The target was a CT398-like coiled coil hairpin domain-containing protein from Chloroflexota.

Target sequence: MSATLGLFRLQQVDRQIDRVRSQLDTIQKTLENDSELKQALHKAETTQKENHHALHEMKNAEAEVQAQKIKIEQTESSLYSGNVKNPKELQDLQMESASLKKHLVTLEERELEAMMKAESASAEYESAKTALELLQAKRGNEHKKLIEDKESLTKQLESLADEREASLAPIEVSLLQSYEELRKIKRGVAVSEIEDNACALCGTDINAAAQQNARKQIVYCPSCGRILFAR

Starting minibinder sequence: DDISRRLDRIAKRIRAVIKQIYAPIRRLRRAAADDDDDDDDEEAEALQAEIDRLREQLKELFEELVEARRRRREAAIRSARS

Structure prediction before any mutation:
């Protein structure tokens, strides 16, 4: 309900992202003394990102086609309904339907291109992943476990990045900027829940007026400067 | 192997459907640009229905391809681990 709830939820996602990135860094340092393996890992990671992007763009293009078809159906429903009698209004509806149908062809062509790019990106990813996993088999079980962990964490990071983008939509830009600045200063924890009438992160007592205000507007902890979240 | 042959067949069908769908798209685009001959709504409806059918077929083929590639990868990994 409040802007701080949105920031609290965003912080939960950002903390998971931070944990995953730290784990990936540790794995990368362990693997760094094998240049052939590093090349294969990089190729698999690059193609995975490109595949994820291409699939996302394909889904977006599909959604645009479906939305346009709904518009056409709605316009034609009005045109066919018999409820619009004015000759000018009927002509306007006919012209709108024709215009929407012209644009639908463009959107359908864009969707086809996005599907072609997604097919190509998927093929490149599967080829790179297969090559990586065959190389892992040669390198033995220790590297195999590390590579599997890296792959799983990379996929998790992509999912968290998508979740973060969705979490940003309801957040005002100036508030987001304040959150990002605090996050840098406070080791990734910019928002503190009020627990037992105190800031959960630093322990400072929060008076009743500040707790009530935190439900309605942005309130900062007077001691540590973190954004306070009530409940 | 059988999975690789299946993948090749699905990929060829996808390319064939892609070639098939361009023709009705281009015909609709030309019909939309030609203001004089838009009395033939039956032809435009038929072309759109053909596009809709081919789009659905393409979507199904893509889903099959993604799944078949996943299965091939799992089989290759299983073989390399044994």
């Amino acid at each position: 309900m409040s802007a701080t709830l949105g920031l609290f939820r965003l912080q939960q996602v950002d903390r998971q992202i931070d944990r995953v990135r730290s784990q990936l860094d540790t794995i990368q340092k362990t693997l760094e003394n094998d240049s052939e393996l590093k090349q294969a890992l990089h190729k698999a990671e690059t193609t995975q990102k490109e595949n994820h992007h291409a699939l996302h763009e394909m889904k977006n293009a599909e959604a645009e086609v479906q939305a346009q078809k709904i518009k056409i159906e709605q316009t034609e429903s009005s045109l066919y309904s018999g409820n619009v009698k004015n000759p000018k209004e009927l002509q306007d509806l006919q012209m709108e339907s024709a215009s929407l149908k012209k644009h639908l062809v463009t959107l359908e062509e864009r969707e086809l291109e996005a599907m072609m790019k997604a097919e190509s990106a998927s093929a490149e990813y599967e080829s790179a992943k297969t090559a990586l996993e065959l190389l892992q088999a040669k390198r033995g079980n220790e590297h195999k476990k590390l590579i599997e962990d890296k792959e799983s964490l990379t996929k998790q990071l992509e999912s968290l990045a998508d979740e973060r983008e969705a979490s940003l939509a309801p957040i005002e830009v100036s508030l987001l900027q304040s959150y990002e600045e605090l996050r840098k200063i406070k080791r990734g924890v910019a928002v503190s829940e009020i627990e037992d009438n105190a800031c959960a992160l630093c322990g400072t007592d929060i008076n009743a007026a500040a707790q009530q205000n935190a439900r309605k507007q942005i309130v900062y902890c007077p001691s540590c400067g973190r954004i306070l979240f009530a409940r | 192997d059988d999975i690789s042959r299946r993948l090749d067949r699905i990929a060829k069908r996808i390319r064939a459907v892609i070639k098939q769908i361009y023709a009705p798209i281009r015909r609709l685009r030309r019909a939309a640009a030609d203001d004089d001959d838009d009395d033939d709504d039956e032809e435009a409806e038929a072309l759109q229905a053909e596009i809709d059918r081919l789009r659905e077929q393409l979507k199904e083929l893509f889903e099959e391809l993604v799944e078949a590639r996943r299965r091939r990868r799992e089989a290759a990994i299983r073989s390399a681990r044994s």

All structures and outcomes described here are computational predictions, and none was measured by experiment.

The first variant changed Ala80 to Ile in the binder's second helix and was favored by the calculation. The alanine methyl group had only grazed Leu134 and Ala137 of the target, whereas isoleucine packed against Leu134. The longer, branched side chain probably buried nonpolar surface that alanine could scarcely reach. This variant became the template, the design on which further substitutions were made and against which they were judged.

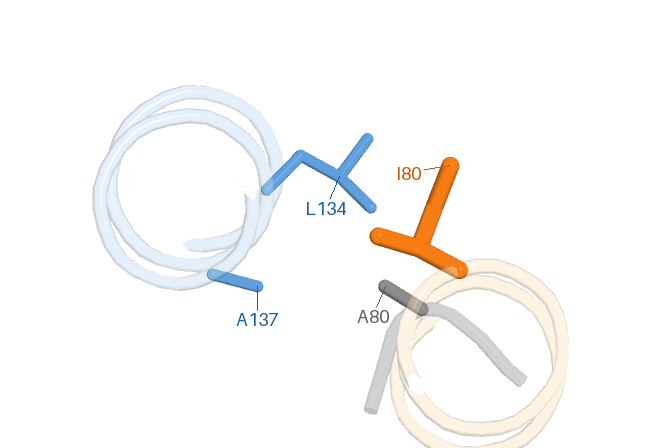
Ala80 to Ile beside target Leu134 and Ala137, with the old side chain in gray, the new one in orange and the target's residues in blue. Only one of the repeated predictions is pictured each time, with dashes for its possible hydrogen bonds; only those that persist from model to model count as bonds in the text.

Changing Ile77 to Leu, one helical turn away, gave a variant that ranked lower. Both isomers lay against Glu133 of the target, so the contacts did not explain the difference. The position of the branch may have mattered to the fit, even with size and hydrophobicity conserved. Ile77 was retained.

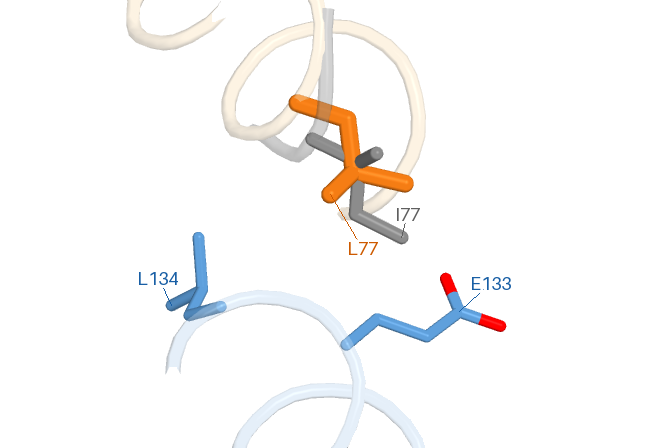
Ile77 to Leu, shown with target Glu133 and Leu134.

The next variant combined Asp1 to Ser, at the binder's N-terminus, with Ile18 to Phe, in its first helix, and it ranked higher. Neither residue at position 1 made a lasting contact with the target. In the template, Ile18 rested on target Met116, while the broader phenylalanine ring covered both Leu112 and Met116, aliphatic side chains well suited to an aromatic partner. Elsewhere, binder Phe62 gained contact with target Ser122, and binder Ile80 with target Ala137. The ring was the more plausible source of the improvement, although neither substitution was tested alone. Both were carried forward.

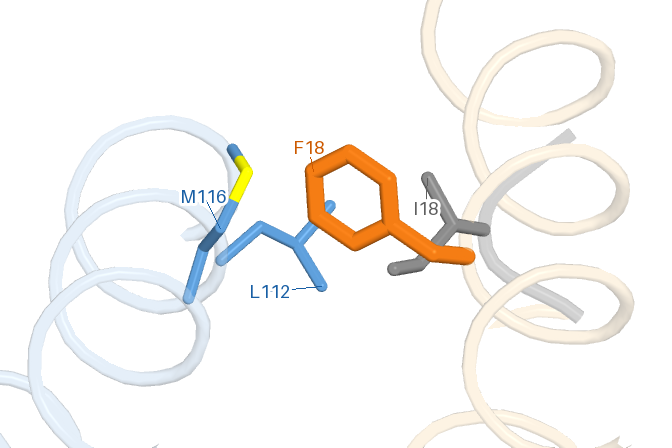
Ile18 to Phe, shown with target Leu112 and Met116.

Arg73 to His, in the second helix, was disfavored. The arginine had formed salt bridges with target Glu126 and Glu133 and had packed against Lys129, Thr130 and Glu133, despite sharing a positive charge with the lysine. Histidine packed against Lys129 and Glu133 and hydrogen-bonded to them, but made neither salt bridge. Binder Arg69 acquired a hydrogen bond to target Ser122, while binder Phe62 lost touch with that serine. A shorter, largely neutral side chain was apparently a poor exchange for a cation able to span both carboxylates, and the template kept its arginine.

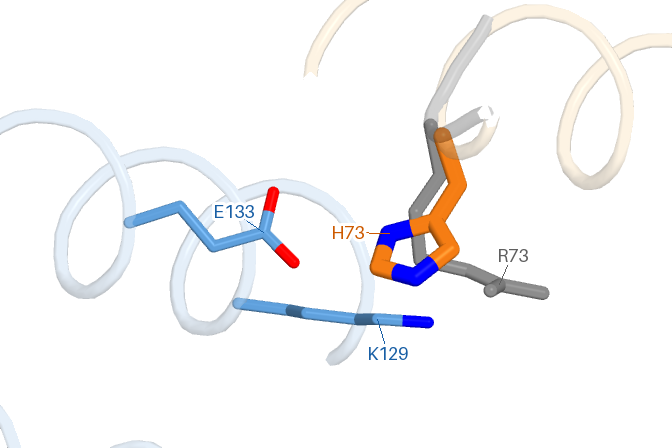
Arg73 to His near target Lys129 and Glu133, with the old binder superimposed on the new pose.

The calculation strongly disfavored Phe62 to Tyr. Midway along the binder's second helix, the phenylalanine had nestled among target Leu55, Met58, Ala118, Glu119 and Ser122. Tyrosine held on to Glu119 alone. Its hydroxyl group lengthens the side chain and is costly to bury without a hydrogen-bonding partner, which may have made it ill suited to this largely nonpolar site. The substitution was not adopted.

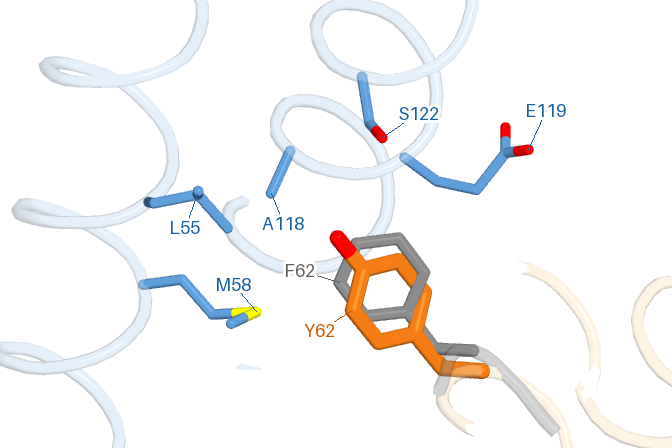
Phe62 to Tyr, shown with target Leu55, Met58, Ala118, Glu119 and Ser122.

A variant carrying Val66 to Ile and Ala76 to Asn, both in the second helix, ranked below the template. Val66 had brushed target Ser122, and isoleucine found no consistent partner. Asn76 gave up the alanine's marginal contact with target Leu134 to pack against Glu133 and hydrogen-bond to it. Other binder residues shifted as well: Arg55 met target Val65, Arg72 formed a salt bridge with target Glu126, and Phe62 picked up target Met115 while losing Leu55, Ala118 and Ser122. The new polar interactions may not have repaid the disturbance around Phe62, but the effect could not be assigned to either substitution. Both were dropped.

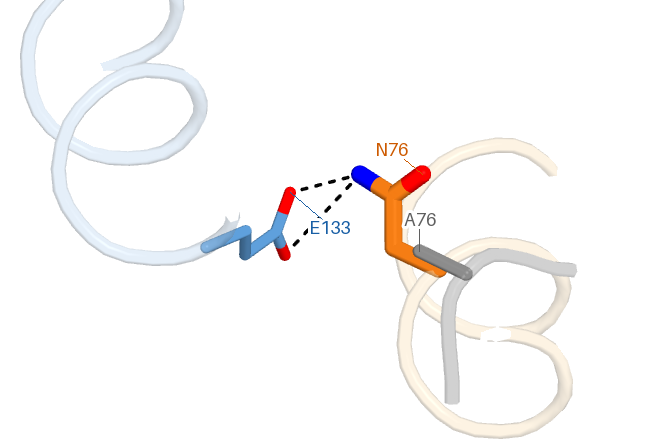
Ala76 to Asn near target Glu133, with the old binder superimposed on the new pose.

Ala33 to Asp, in the first helix, together with Ala76 to Leu, in the second, was expected to help. Ala33 had made no regular contact, whereas the aspartate formed a salt bridge with target Lys102. Leu76 remained at the margin, lightly touching target Thr130 as well as Leu134. In addition, binder Arg29 gained a hydrogen bond to target Thr106, and binder Ile77 came to rest on target Leu134. The charge pair, the closer packing or both could have accounted for the gain. The two substitutions entered the template together.

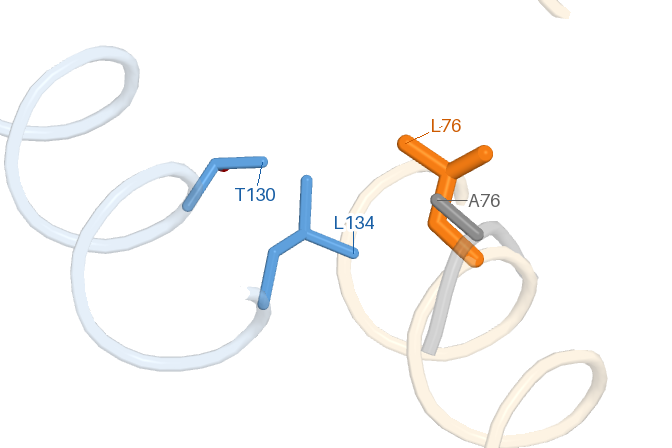
Ala76 to Leu, shown with target Thr130 and Leu134.

With Arg73 changed to Asp, the design ranked far lower. The aspartate packed against target Thr130 and hydrogen-bonded to it, but the salt bridges to Glu126 and Glu133 were gone, and a negative charge now stood near Glu126. The recently acquired contacts of binder Arg29 with Thr106 and of binder Ile77 with Leu134 also disappeared. Turning attraction into repulsion probably explained why the penalty was so large. The template was left unchanged.

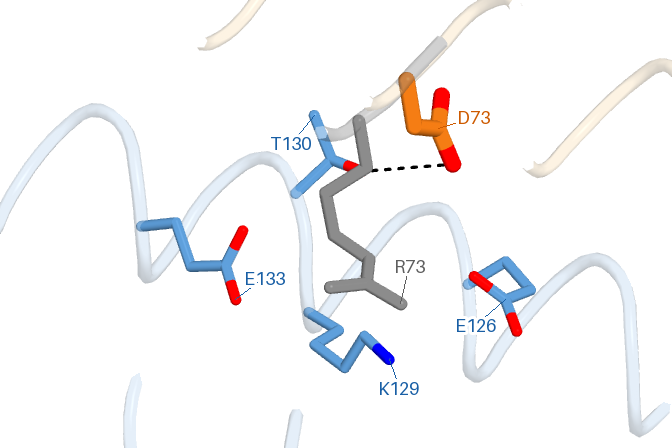
Arg73 to Asp, shown with target Glu126, Lys129, Thr130 and Glu133.

Arg73 to Gly was expected to hurt. Lacking a side chain, glycine kept none of the arginine's salt bridges or packing, and it is also a poor helix former. The penalty was milder than with aspartate, consistent with the idea that removing the positive charge cost less than reversing it. Arg73 again stayed in place.

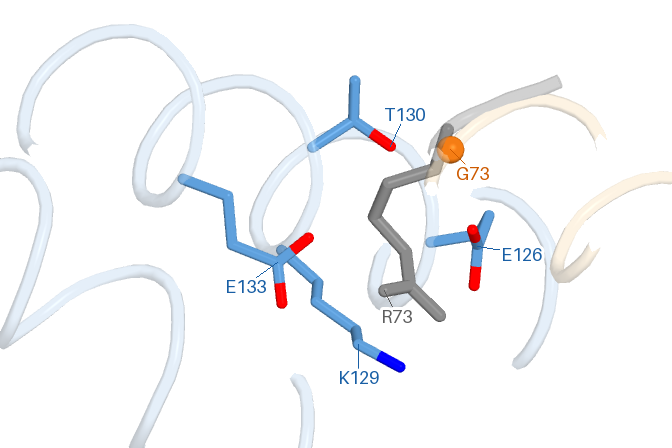
Arg73 to Gly, shown with target Glu126, Lys129, Thr130 and Glu133.

Gln48 to Lys and Leu65 to Phe, made together in the second helix, were heavily disfavored. In the template, Gln48 had hydrogen-bonded to target Glu108, and Leu65 had just reached target Glu119. The calculation could not place the variant on the target with confidence, so no new contacts could be described. Lysine might have been repelled by nearby target lysines, or the bulky ring might have crowded the interface, but these remained conjectures. Neither substitution was kept.

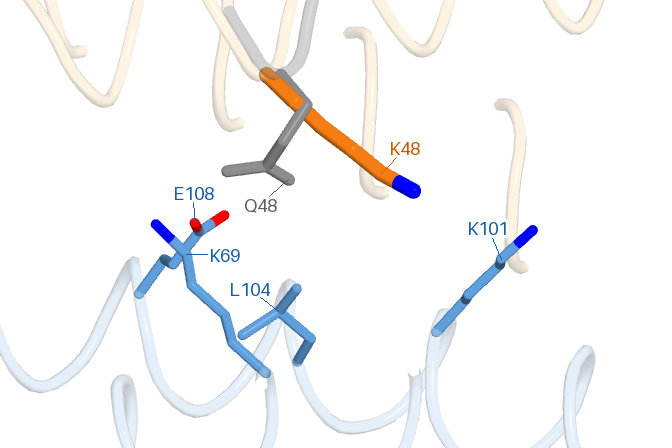
Gln48 to Lys, shown with target Lys69, Lys101, Leu104 and Glu108.

Changing Ala32 to Arg in the first helix produced a higher-ranking design. Alanine had packed against target Lys102, and arginine extended this contact to Lys101, although that brought two positive charges close together. Farther away, binder Lys59 gained packing against target Glu62. Arginine and lysine both have long aliphatic stems, and contact between these may have outweighed the repulsion of their tips, which solvent can screen. The variant became the new template.

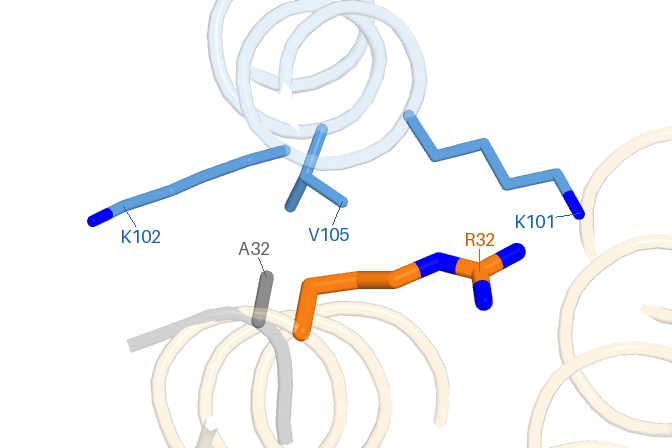
Ala32 to Arg, shown with target Lys101, Lys102 and Val105.

Ala16 to Gly and Ala23 to Gly, both in the first helix, left the ranking essentially unchanged. Neither position engaged the target before or after, and the only new contact was packing of binder Arg73 against target Glu133. Glycine generally destabilizes helices, but no such cost was evident in this comparison. The template retained both alanines.

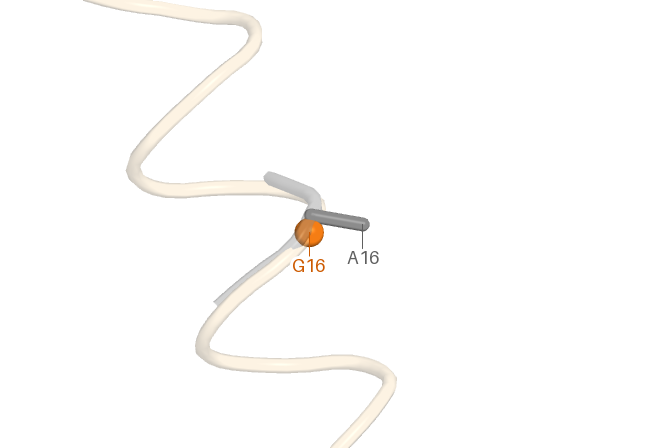
Ala16 to Gly, with no target residue near enough to be drawn.

Phe62 to Val lowered the ranking. Where the ring had contacted target Leu55, Met58, Ala118, Glu119 and Ser122, valine only skimmed Glu119. Binder Tyr22 gained contact with target Met116, but binder Lys59 and Leu65 lost their packing against target Glu62 and Glu119, respectively. Hydrophobic character alone seemed insufficient when the side chain was too short to fill the site. Phenylalanine was kept.

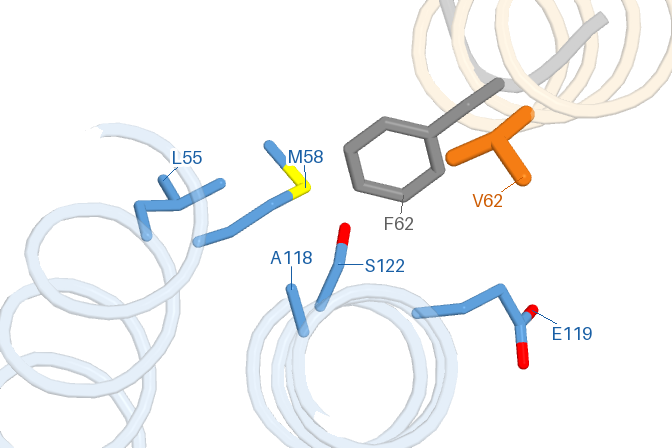
Phe62 to Val, shown with target Leu55, Met58, Ala118, Glu119 and Ser122.

Phe62 to Tyr, now made on the updated template, was disfavored, though less severely than before. This time tyrosine maintained contact with target Leu55, Glu119 and Ser122, but not with Met58 or Ala118, and binder Arg73 lost its packing against target Glu126. Tyrosine and valine thus both failed to reach Met58 and Ala118, suggesting that the site called for a side chain both large and nonpolar. The template remained as it was.

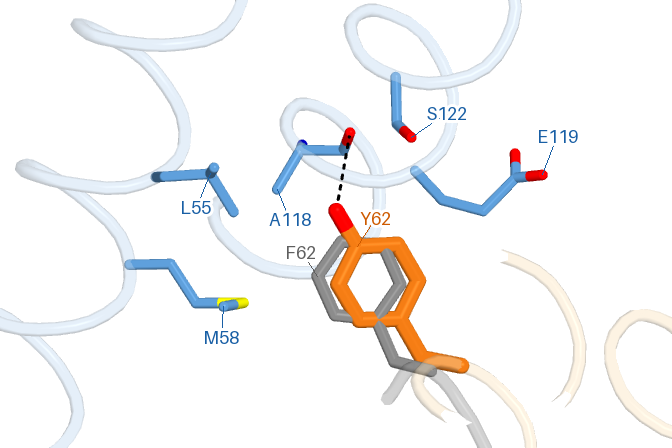
Phe62 to Tyr on the updated template, shown with target Leu55, Met58, Ala118, Glu119 and Ser122.

The pairing of Arg29 to Met, in the first helix, with Arg73 to Met, in the second, ranked lower. Met29 still packed against target Val105 and also lay on Glu109, but it could not reproduce the arginine's salt bridge to Glu109 or its hydrogen bond to Thr106. Met73 touched only target Lys129, forfeiting the salt bridges to Glu126 and Glu133. Binder Leu65 also lost its packing against target Glu119, as did binder Ile77 and Ile80 against Leu134. Methionine offered much of arginine's length without its charge, so the missing ion pairs were a likely cause, though the share of each position was unresolved. Both arginines were retained.

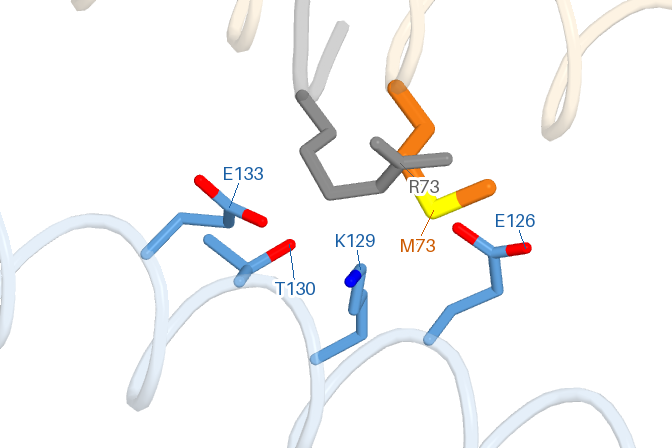
Arg73 to Met, shown with target Glu126, Lys129, Thr130 and Glu133.

The best design overall carried Asp1 to Ser, Ile18 to Phe, Ala32 to Arg, Ala33 to Asp, Ala76 to Leu and Ala80 to Ile. It ranked far above the starting minibinder, and its interface was predicted with confidence, although the salt bridge from Asp33 was no longer among its contacts.

Final sequence: SDISRRLDRIAKRIRAVFKQIYAPIRRLRRARDDDDDDDDDEEAEALQAEIDRLREQLKELFEELVEARRRRREALIRSIRS

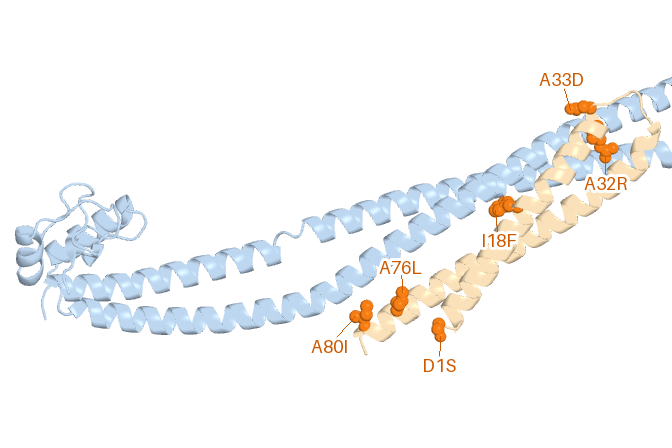
The final complex, with the target in pale blue, the binder in pale orange and the side chains that differ from the start as orange spheres.

Taken together, the predictions favored a binder that matched the target's nonpolar patches in shape and its glutamates in charge. The best-supported requirements were phenylalanine at binder position 62, filling the site around target Leu55, Met58 and Ala118, and arginine at position 73, bridging target Glu126 and Glu133. Longer side chains were favored at the ends of the interface, with Ile80 against target Leu134 and Arg32 against target Lys101 and Lys102. Phe18 over target Leu112, Met115 and Met116, and Arg29 beside target Glu109, also belonged to the preferred design, though each was tested only alongside another substitution. The packing of binder Ile21, Tyr22, Ile25, Leu28 and Leu58, and the salt bridges from binder Asp52, Arg55, Lys59 and Arg69, contributed to the modelled interface but were never varied. The calculations argued against a smaller or hydroxyl-bearing side chain at position 62, a neutral or especially an acidic residue at 73, leucine in place of Ile77, and the combination of Lys48 with Phe65.